Changing a minibinder against a Streptomyces lydicus protein

The target comes from a helicase associated domain-containing protein of Streptomyces lydicus.

Target sequence: MIWEHRDAAWQRNLKALAAYQRQHGDTLVPQRYEHGGIRLGAWVSQMRAKYAAGALPSQRIADLEQAGMVWRHDEHWLRKRALSAAASWHRQHGNLDMPSSTRHEGVALGAWLARQRRAHAAGELPGNIVDALTRLGMVWQPPPRKKPDRTAVDRARREKAWERGYSAAQKYASEHGHLRVPDGLWSDGLRLDAWLSRQRAARRAGNLPDERIAALSALGIRW

Starting binder: EDYDLDNVEDRNAFFEAKFSKLKEILKEILEGLKDGDMDDDEGKDSLKKLRKILKKLKKAMKALGVADNMSLYKEDVRDLIDIIEDYIDN

Here is the predicted structure of the unmutated complex.
Amino acid sequence: MIWEHRDAAWQRNLKALAAYQRQHGDTLVPQRYEHGGIRLGAWVSQMRAKYAAGALPSQRIADLEQAGMVWRHDEHWLRKRALSAAASWHRQHGNLDMPSSTRHEGVALGAWLARQRRAHAAGELPGNIVDALTRLGMVWQPPPRKKPDRTAVDRARREKAWERGYSAAQKYASEHGHLRVPDGLWSDGLRLDAWLSRQRAARRAGNLPDERIAALSALGIRW
Amino acid sequence: EDYDLDNVEDRNAFFEAKFSKLKEILKEILEGLKDGDMDDDEGKDSLKKLRKILKKLKKAMKALGVADNMSLYKEDVRDLIDIIEDYIDN
């Protein structure tokens, strides 16, 4: 072992990386991430660059790997993680049915499965991957997404969805005296800031009925 | 903030910020489609435009040497494109 003043800094950064891994489940540290006076994101980026250049001693490589460092996030690595996440989902649900936006075990599993379906349809998916996913209950041609019908039933559903957003806006205005909703605010199970933004966009497009414009204006919306 | 794109740390942070903004836009479109606030044709048009922007972002990241193991790949640009294509194709 080499004992220098820089070794203490090494151990401090290594501990911070291990803590990040325990907290977040990976070592994909944002570039400007800082914690406890440590610029961990920049440090991790530097370690990966040094590894790629062959400039890290073998002991430091081993220490980083023990802290959860992964050097290459290539297709092989991603595939192994995704297959493991798919197996985990299957154990819990008995299938591989999920919205494409689903994340599981730290993987964008829904998106990955959608990509596998497209590759399979194109004849570009390796047979061993087809076999593995099929054994886990993969549906290669899922039923088409149901599209909203423009019948009275669909209009009533959209009206109820609008009423939910309006009710959240009304509640916020009653409690705060205005509709200057902070970015990222959740109310009654919806992003109220995003909902209001969509109403403004609908008005600009000429797609917001006059009664809805009047109702939101009465609550104090800024168009 | 101001970014110096000749500086690696600033370049990476710049792309992280752009990706985060585009991710929020995708969520807004999908929520609008789910809630019925957005017509299916309008939603598909918006998703097609967002896909084009995401593809340009991915190309720019590759051209500027943004490393595959950078933190912005926690929520991979390709994942967002896959979600969009799933909605458009199904």
């Amino acid at each position: 072992m080499i004992w220098e003043h820089r070794d203490a800094a090494w151990q401090r950064n290594l501990k911070a990386l291990a803590a990040y891994q325990r907290q977040h489940g990976d070592t994909l540290v944002p570039q400007r991430y800082e914690h406890g006076g440590i610029r961990l994101g920049a440090w991790v980026s530097q370690m990966r660059a040094k590894y790629a250049a062959g400039a890290l001693p073998s002991q430091r490589i081993a220490d980083l790997e023990q802290a959860g460092m992964v050097w290459r996030h290539d297709e092989h690595w991603l595939r192994k993680r995704a297959l493991s996440a798919a197996a985990s989902w299957h154990r819990q649900h008995g299938n591989l049915d999920m919205p494409s936006s689903t994340r599981h075990e730290g993987v964008a599993l829904g998106a990955w499965l959608a990509r596998q379906r497209r590759a399979h349809a194109a004849g570009e998916l390796p047979g061993n991957i087809v076999d593995a996913l099929t054994r886990l209950g993969m549906v290669w041609q899922p039923p088409p997404r149901k599209k909203p019908d423009r019948t009275a039933v669909d209009r009533a559903r959209r009206e109820k969805a609008w009423e939910r957003g309006y009710s959240a806006a009304q509640k916020y205005a009653s409690e705060h005296g205005h509709l200057r909703v902070p970015d990222g605010l959740w109310s009654d199970g919806l992003r109220l800031d995003a909902w209001l933004s969509r109403q403004r966009a609908a008005r600009r497009a000429g797609n917001l009925p006059d009664e809805r414009i009047a109702a939101l204006s009465a609550l104090g919306i800024r168009w | 903030e101001d970014y110096d794109l000749d500086n690696v740390e600033d370049r990476n942070a710049f792309f992280e910020a752009k990706f985060s903004k585009l991710k929020e836009i995708l969520k807004e479109i999908l929520e609008g489609l789910k809630d019925g606030d957005m017509d299916d044709d309008e939603g598909k048009d918006s998703l097609k435009k967002l896909r084009k922007i995401l593809k340009k972002l991915k190309k720019a990241m590759k051209a500027l040497g943004v490393a595959d193991n950078m933190s912005l790949y926690k929520e991979d640009v390709r994942d967002l494109i896959d979600i969009i294509e799933d909605y458009i194709d199904n």

Plausible as they may be, all structures and binding effects here are computed predictions, not measurements.

Q: What is the verdict on Y3F with M70L: tighter, looser or the same binding?

A: Looser, by prediction, so the starting binder remains the parent, the best design so far. Without its hydroxyl, binder loop residue 3 only grazes target Arg32, which also loses its salt bridge to binder Asp10. Position 70 makes no lasting contact either way.

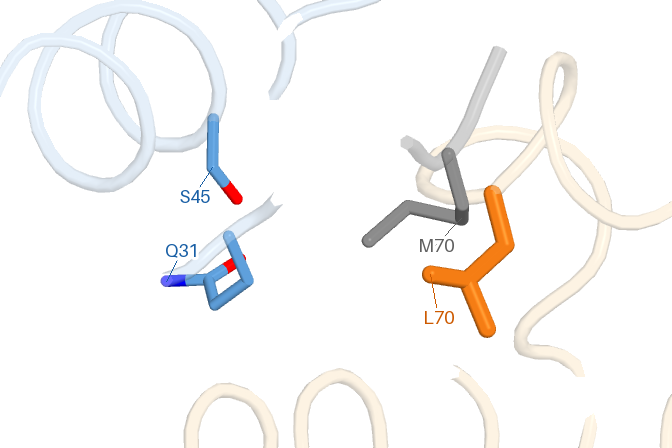
M70L with target Gln31 and Ser45; close-ups show the old side chain in gray, the new in orange and target residues in blue. Only one of the repeated predictions is pictured each time, with dashes for its possible hydrogen bonds; the text goes by what most predictions agree on, which may be fewer bonds.

Q: Do D37E, S71A and D82A make the binder bind better?

A: Yes, predicted binding goes up, and this mutant becomes the parent. In binder helix 3, Ala71 settles against target Leu28, a suitable nonpolar partner. Ala82 still touches target Ala111 and Arg115 but gives up salt bridges to Arg115 and Arg118, the latter now pairing with binder Asp89. Binder loop residue 37 releases target Trp195 and Arg198. Better packing may outweigh these losses.

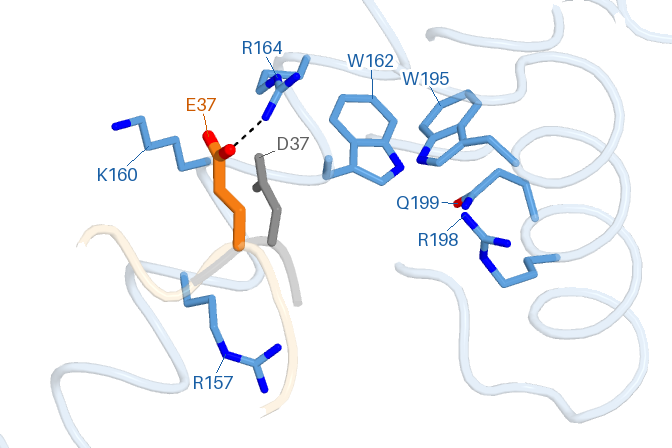
D37E with target Arg157, Trp195 and Arg198.

Q: Would a mutant with Y3F and E24R lose grip on the target?

A: No, its modelled grip tightens, and both changes are kept. The binder shifts, resting Phe3 against target Arg32 and Leu72 against target Leu28 and Leu78. Position 24 in helix 1 has no stable contact with either charge. Y3F also featured in a weaker mutant, so the accompanying changes seem to matter.

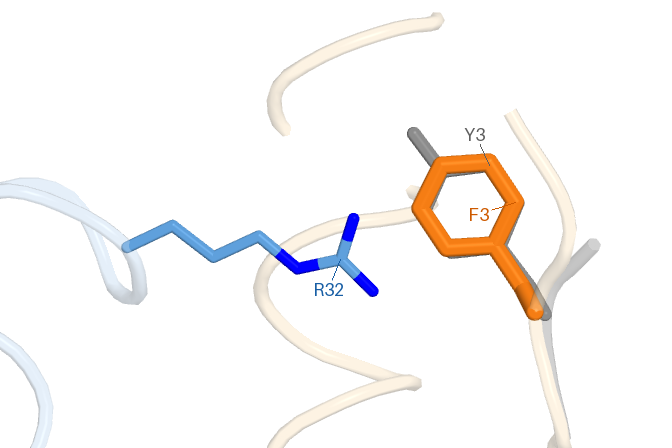
Y3F with target Arg32.

Q: Do F3W and D10W give better affinity than the parent has?

A: No, predicted affinity is poorer. Neither tryptophan engages the target, so target Arg32 loses both the ring of binder Phe3 and the charge of Asp10 in helix 1. The binder moves as well.

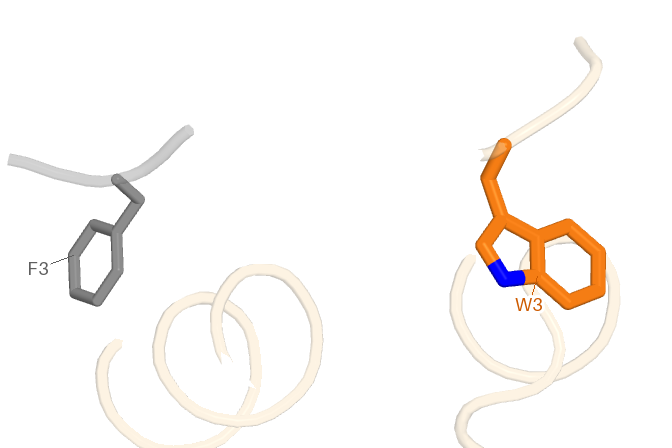
F3W, with the old binder laid onto the new pose and no target residue near enough to draw.

Q: Would one expect E28T, Y73D and D79L to weaken binding?

A: Yes, far weaker binding is expected, and the mutant cannot be placed reliably. In the parent's helix 3, Tyr73 leans on target Leu28 and Asp79 pairs with target Arg115, while binder Glu28 has no regular partner. Putting charge beside a leucine and removing it beside an arginine could both hurt.

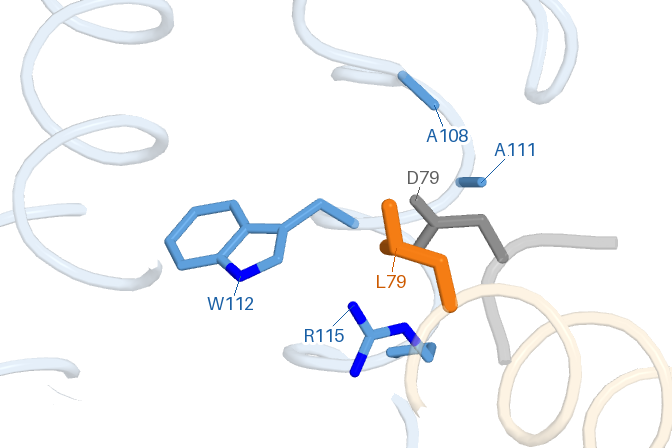
D79L laid onto the parent's pose, with target Ala108, Ala111, Trp112 and Arg115.

Q: Following D2W and D10A, how does the binder compare with the parent?

A: It is predicted to bind worse. Binder Ala10 cannot keep the salt bridge to target Arg32, and Trp2 loses the loop aspartate's faint contact there. Removing two acids near this arginine is the likely cost.

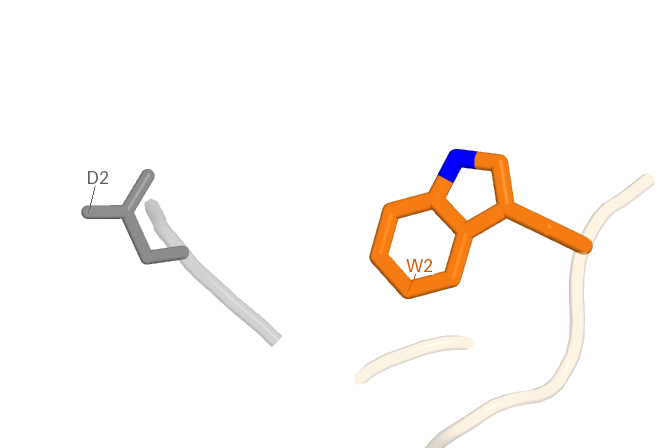
D2W, with the old binder laid onto the new pose and no target residue within drawing range.

Q: Tighter, looser or the same with E37W and N69M?

A: Much looser in the prediction. Binder residue 37 trades target Ala161 and Trp195 for Lys160 and Arg164, and residue 69 stops brushing target Leu28. The binder shifts and helix 1 loses contacts with target Gln31 and Arg32, perhaps because the bulky ring displaces it.

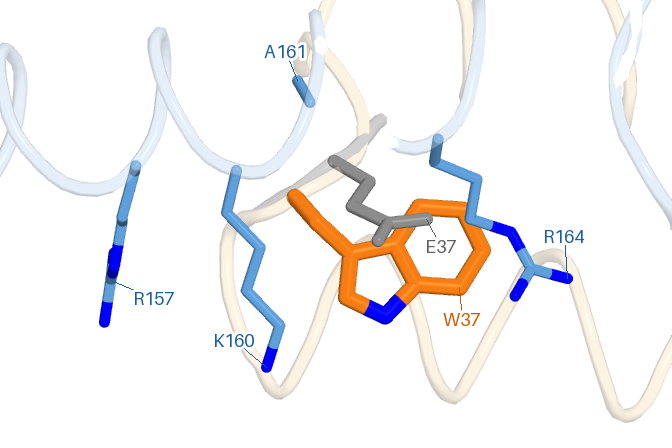
E37W with target Lys160, Ala161 and Arg164, the old binder laid onto the new pose.

Q: Do D35I and Y87L improve binding?

A: No, computed binding is far worse, with no dependable arrangement of the complex. In the parent, Asp35 only skims target Arg157 and Ala161, and Tyr87 skims target Arg150 and Arg157. Such light contacts hardly explain the drop, though aliphatic side chains may suit this basic patch poorly.

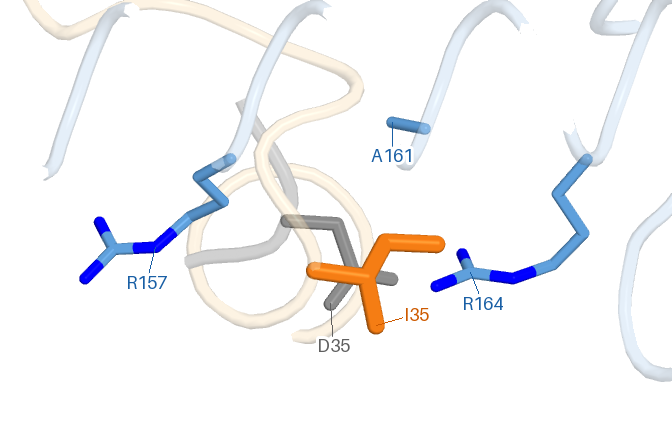
D35I with target Arg157, Ala161 and Arg164.

Q: Would E28D with Y73Q loosen the binder's grip?

A: Yes, the predicted grip loosens. Binder residue 28 remains unengaged. Gln73 abandons the tyrosine's packing against target Leu28 and merely grazes Pro30, while the shifted binder parts its Leu72 from target Leu78. An aromatic ring probably covers this nonpolar spot better than an amide.

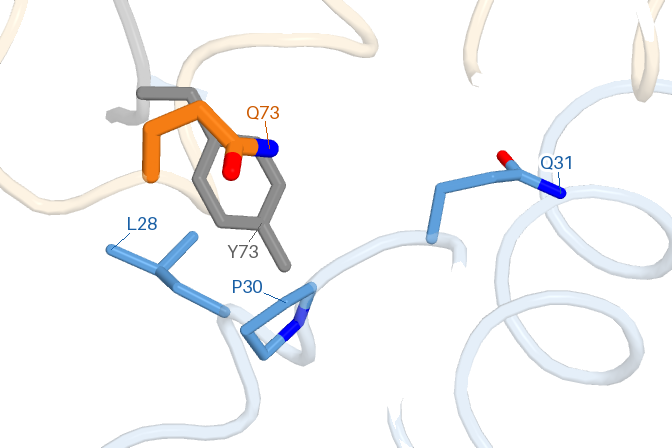
Y73Q with target Leu28, Pro30 and Gln31.

Q: Do E9D and Y73P raise affinity above the parent's?

A: No, modelled affinity is much poorer. Binder Asp9 swaps packing for a hydrogen bond at target Gln31, but Pro73 scarcely reaches target Leu28 and may distort helix 3. The binder moves, breaking the bridge from its Asp10 to target Arg32.

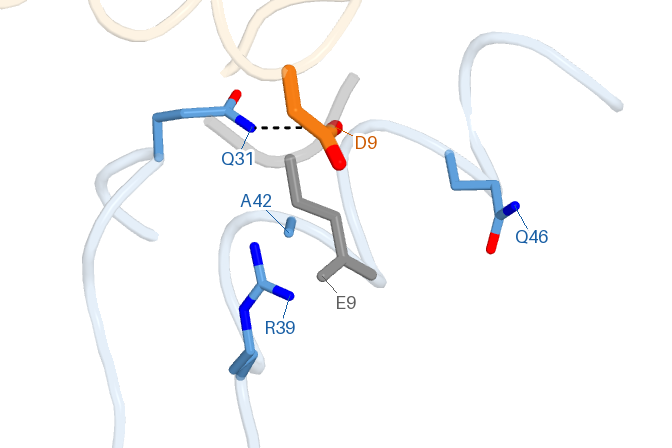
E9D with target Gln31, Arg39, Ala42 and Gln46.

Q: Should one anticipate weaker binding from E9L, E16K and E42I?

A: Yes, much weaker binding is anticipated. In helix 1, position 9 lets go of target Gln31, and position 16 loses target Pro30 and Gln31, including a hydrogen bond to the latter's backbone. Lysine cannot accept hydrogen bonds as glutamate does and may be repelled by target Arg32. Binder position 42 has no steady partner before or after.

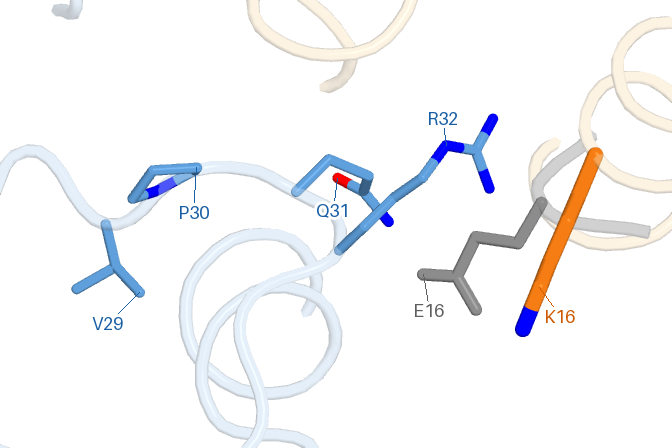
E16K with target Pro30, Gln31 and Arg32.

Q: After R78L and D79N, how does binding compare with the parent's?

A: It is predicted to be better, and this mutant is the new parent. Binder Leu78 keeps helix 3 against target Arg115 without placing a positive charge beside it. Asn79 still fits against target Ala108 and Ala111, and holds Arg115 by a hydrogen bond instead of a salt bridge. Relief of repulsion is a plausible reason, though neither change is tested alone.

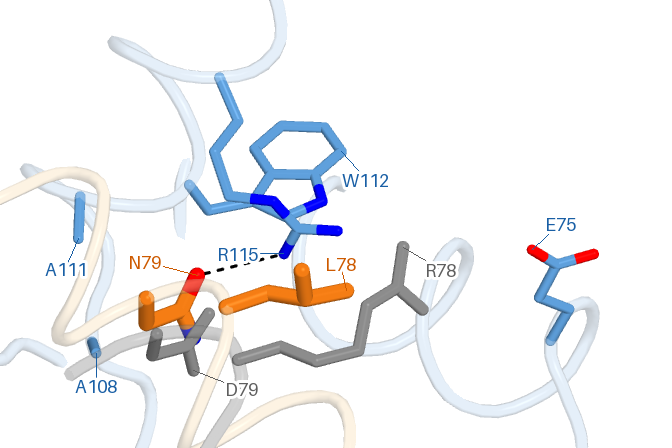
R78L and D79N with target Ala108, Ala111 and Arg115.

Q: What is the verdict on E37D with Y73P?

A: Looser, as modelled. Binder Asp37 exchanges contacts with target Ala161 and Trp195 for a salt bridge to Arg198, and nearby binder Lys34 and Asp35 lose their bonds to target Arg157 and Arg164. Pro73 again fails to replace the tyrosine against target Leu28.

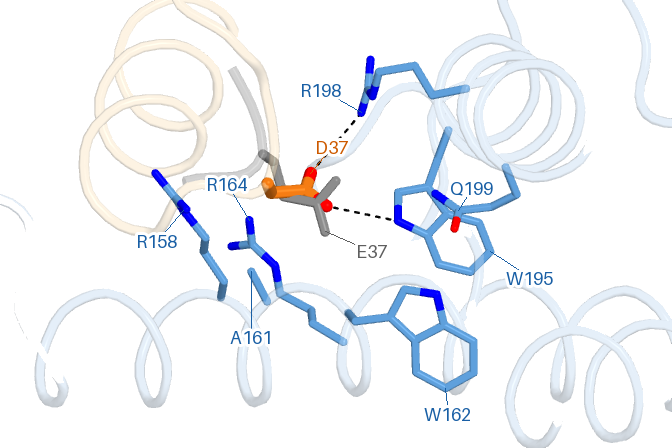
E37D with target Ala161, Arg164, Trp195 and Arg198.

Q: Do D2W, A13R and Y87Q help the binder bind?

A: No, predicted binding falls. Binder residue 2 loses its backbone hydrogen bond to target Arg32, and residue 87 its slight touch on target Arg150. Binder Ala13 nestles against target Gln31 and Arg32, whereas Arg13 holds neither, perhaps being too large and too positive.

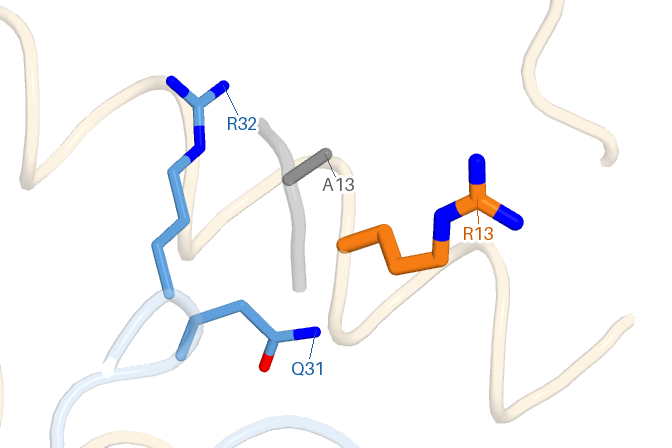
A13R with target Gln31 and Arg32.

Q: If G36Y, E37Y and D68E were made, would the binder lose grip?

A: Yes, its computed grip loosens greatly. Both loop tyrosines find target partners: Arg157, Ala161 and Arg164 for Tyr36, and Pro148 and Arg157 for Tyr37. Binder Glu68 preserves the salt bridge to target Arg72. But the binder shifts and its first three residues lose their hold on target Arg32, suggesting a local gain at a distant cost.

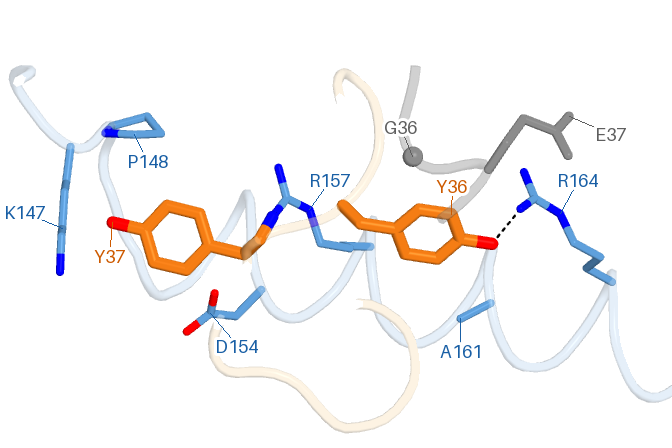
G36Y and E37Y with target Pro148, Arg157, Ala161 and Arg164, the old binder laid onto the new pose.

Q: Do E9D, E28D and E37D give better affinity than the parent has?

A: No, predicted affinity is about equal, and the parent stays. Each acid shortens but keeps its charge. Binder Asp9 adds hydrogen bonds to target Gln31 and Ser45, Asp37 loses the one to target Trp195, and Asp28 remains free. Gains and losses may cancel.

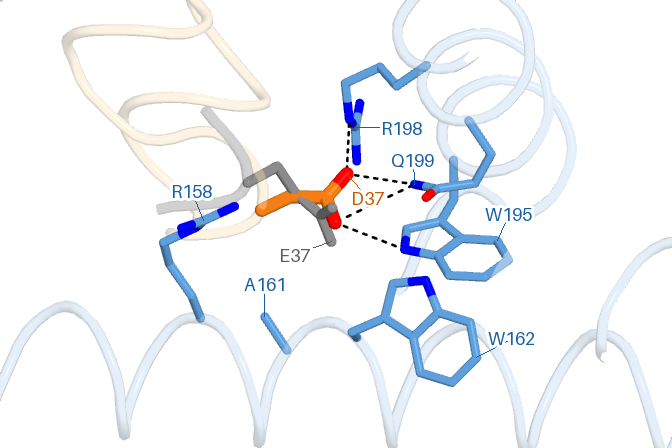
E37D with target Ala161, Trp195 and Arg198.

The best design carries Y3F, E24R, D37E, S71A, R78L, D79N and D82A. It is predicted to bind far better than the start, with a confidently modelled interface.

Final sequence: EDFDLDNVEDRNAFFEAKFSKLKRILKEILEGLKDGEMDDDEGKDSLKKLRKILKKLKKAMKALGVADNMALYKEDVLNLIAIIEDYIDN

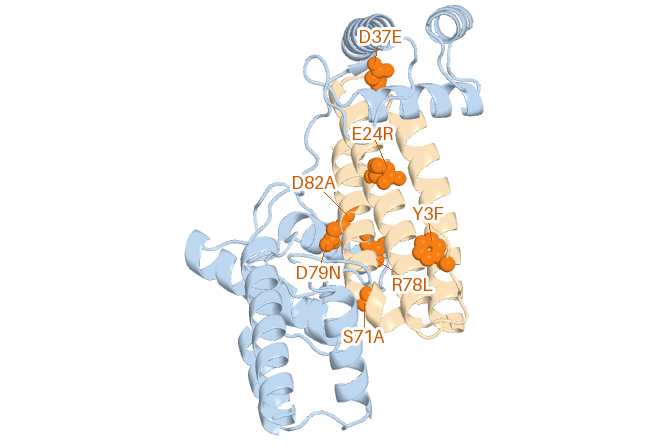
The final complex, with the target pale blue, the binder pale orange and changed side chains as orange spheres.

The predictions favor a binder that holds target Pro30, Gln31 and Arg32 with Phe3, a small Ala13 and acids at 2, 9, 10 and 16. In helix 3, they favor Leu72 and an aromatic Tyr73 against target Leu28, and uncharged Leu78, Asn79 and Ala82 around target Arg115, with flanking acids for target Arg115 and Arg118. Acids also suit binder positions 35 and 37, with either length tolerated at 37.

Since the changes come in groups, individual blame is uncertain. Still, the predictions disfavor positive charge facing target Arg32 or Arg115, removing the acid at binder position 10, replacing binder Tyr73, and putting tryptophan at binder positions 2 or 3 or bulky rings at 36 or 37.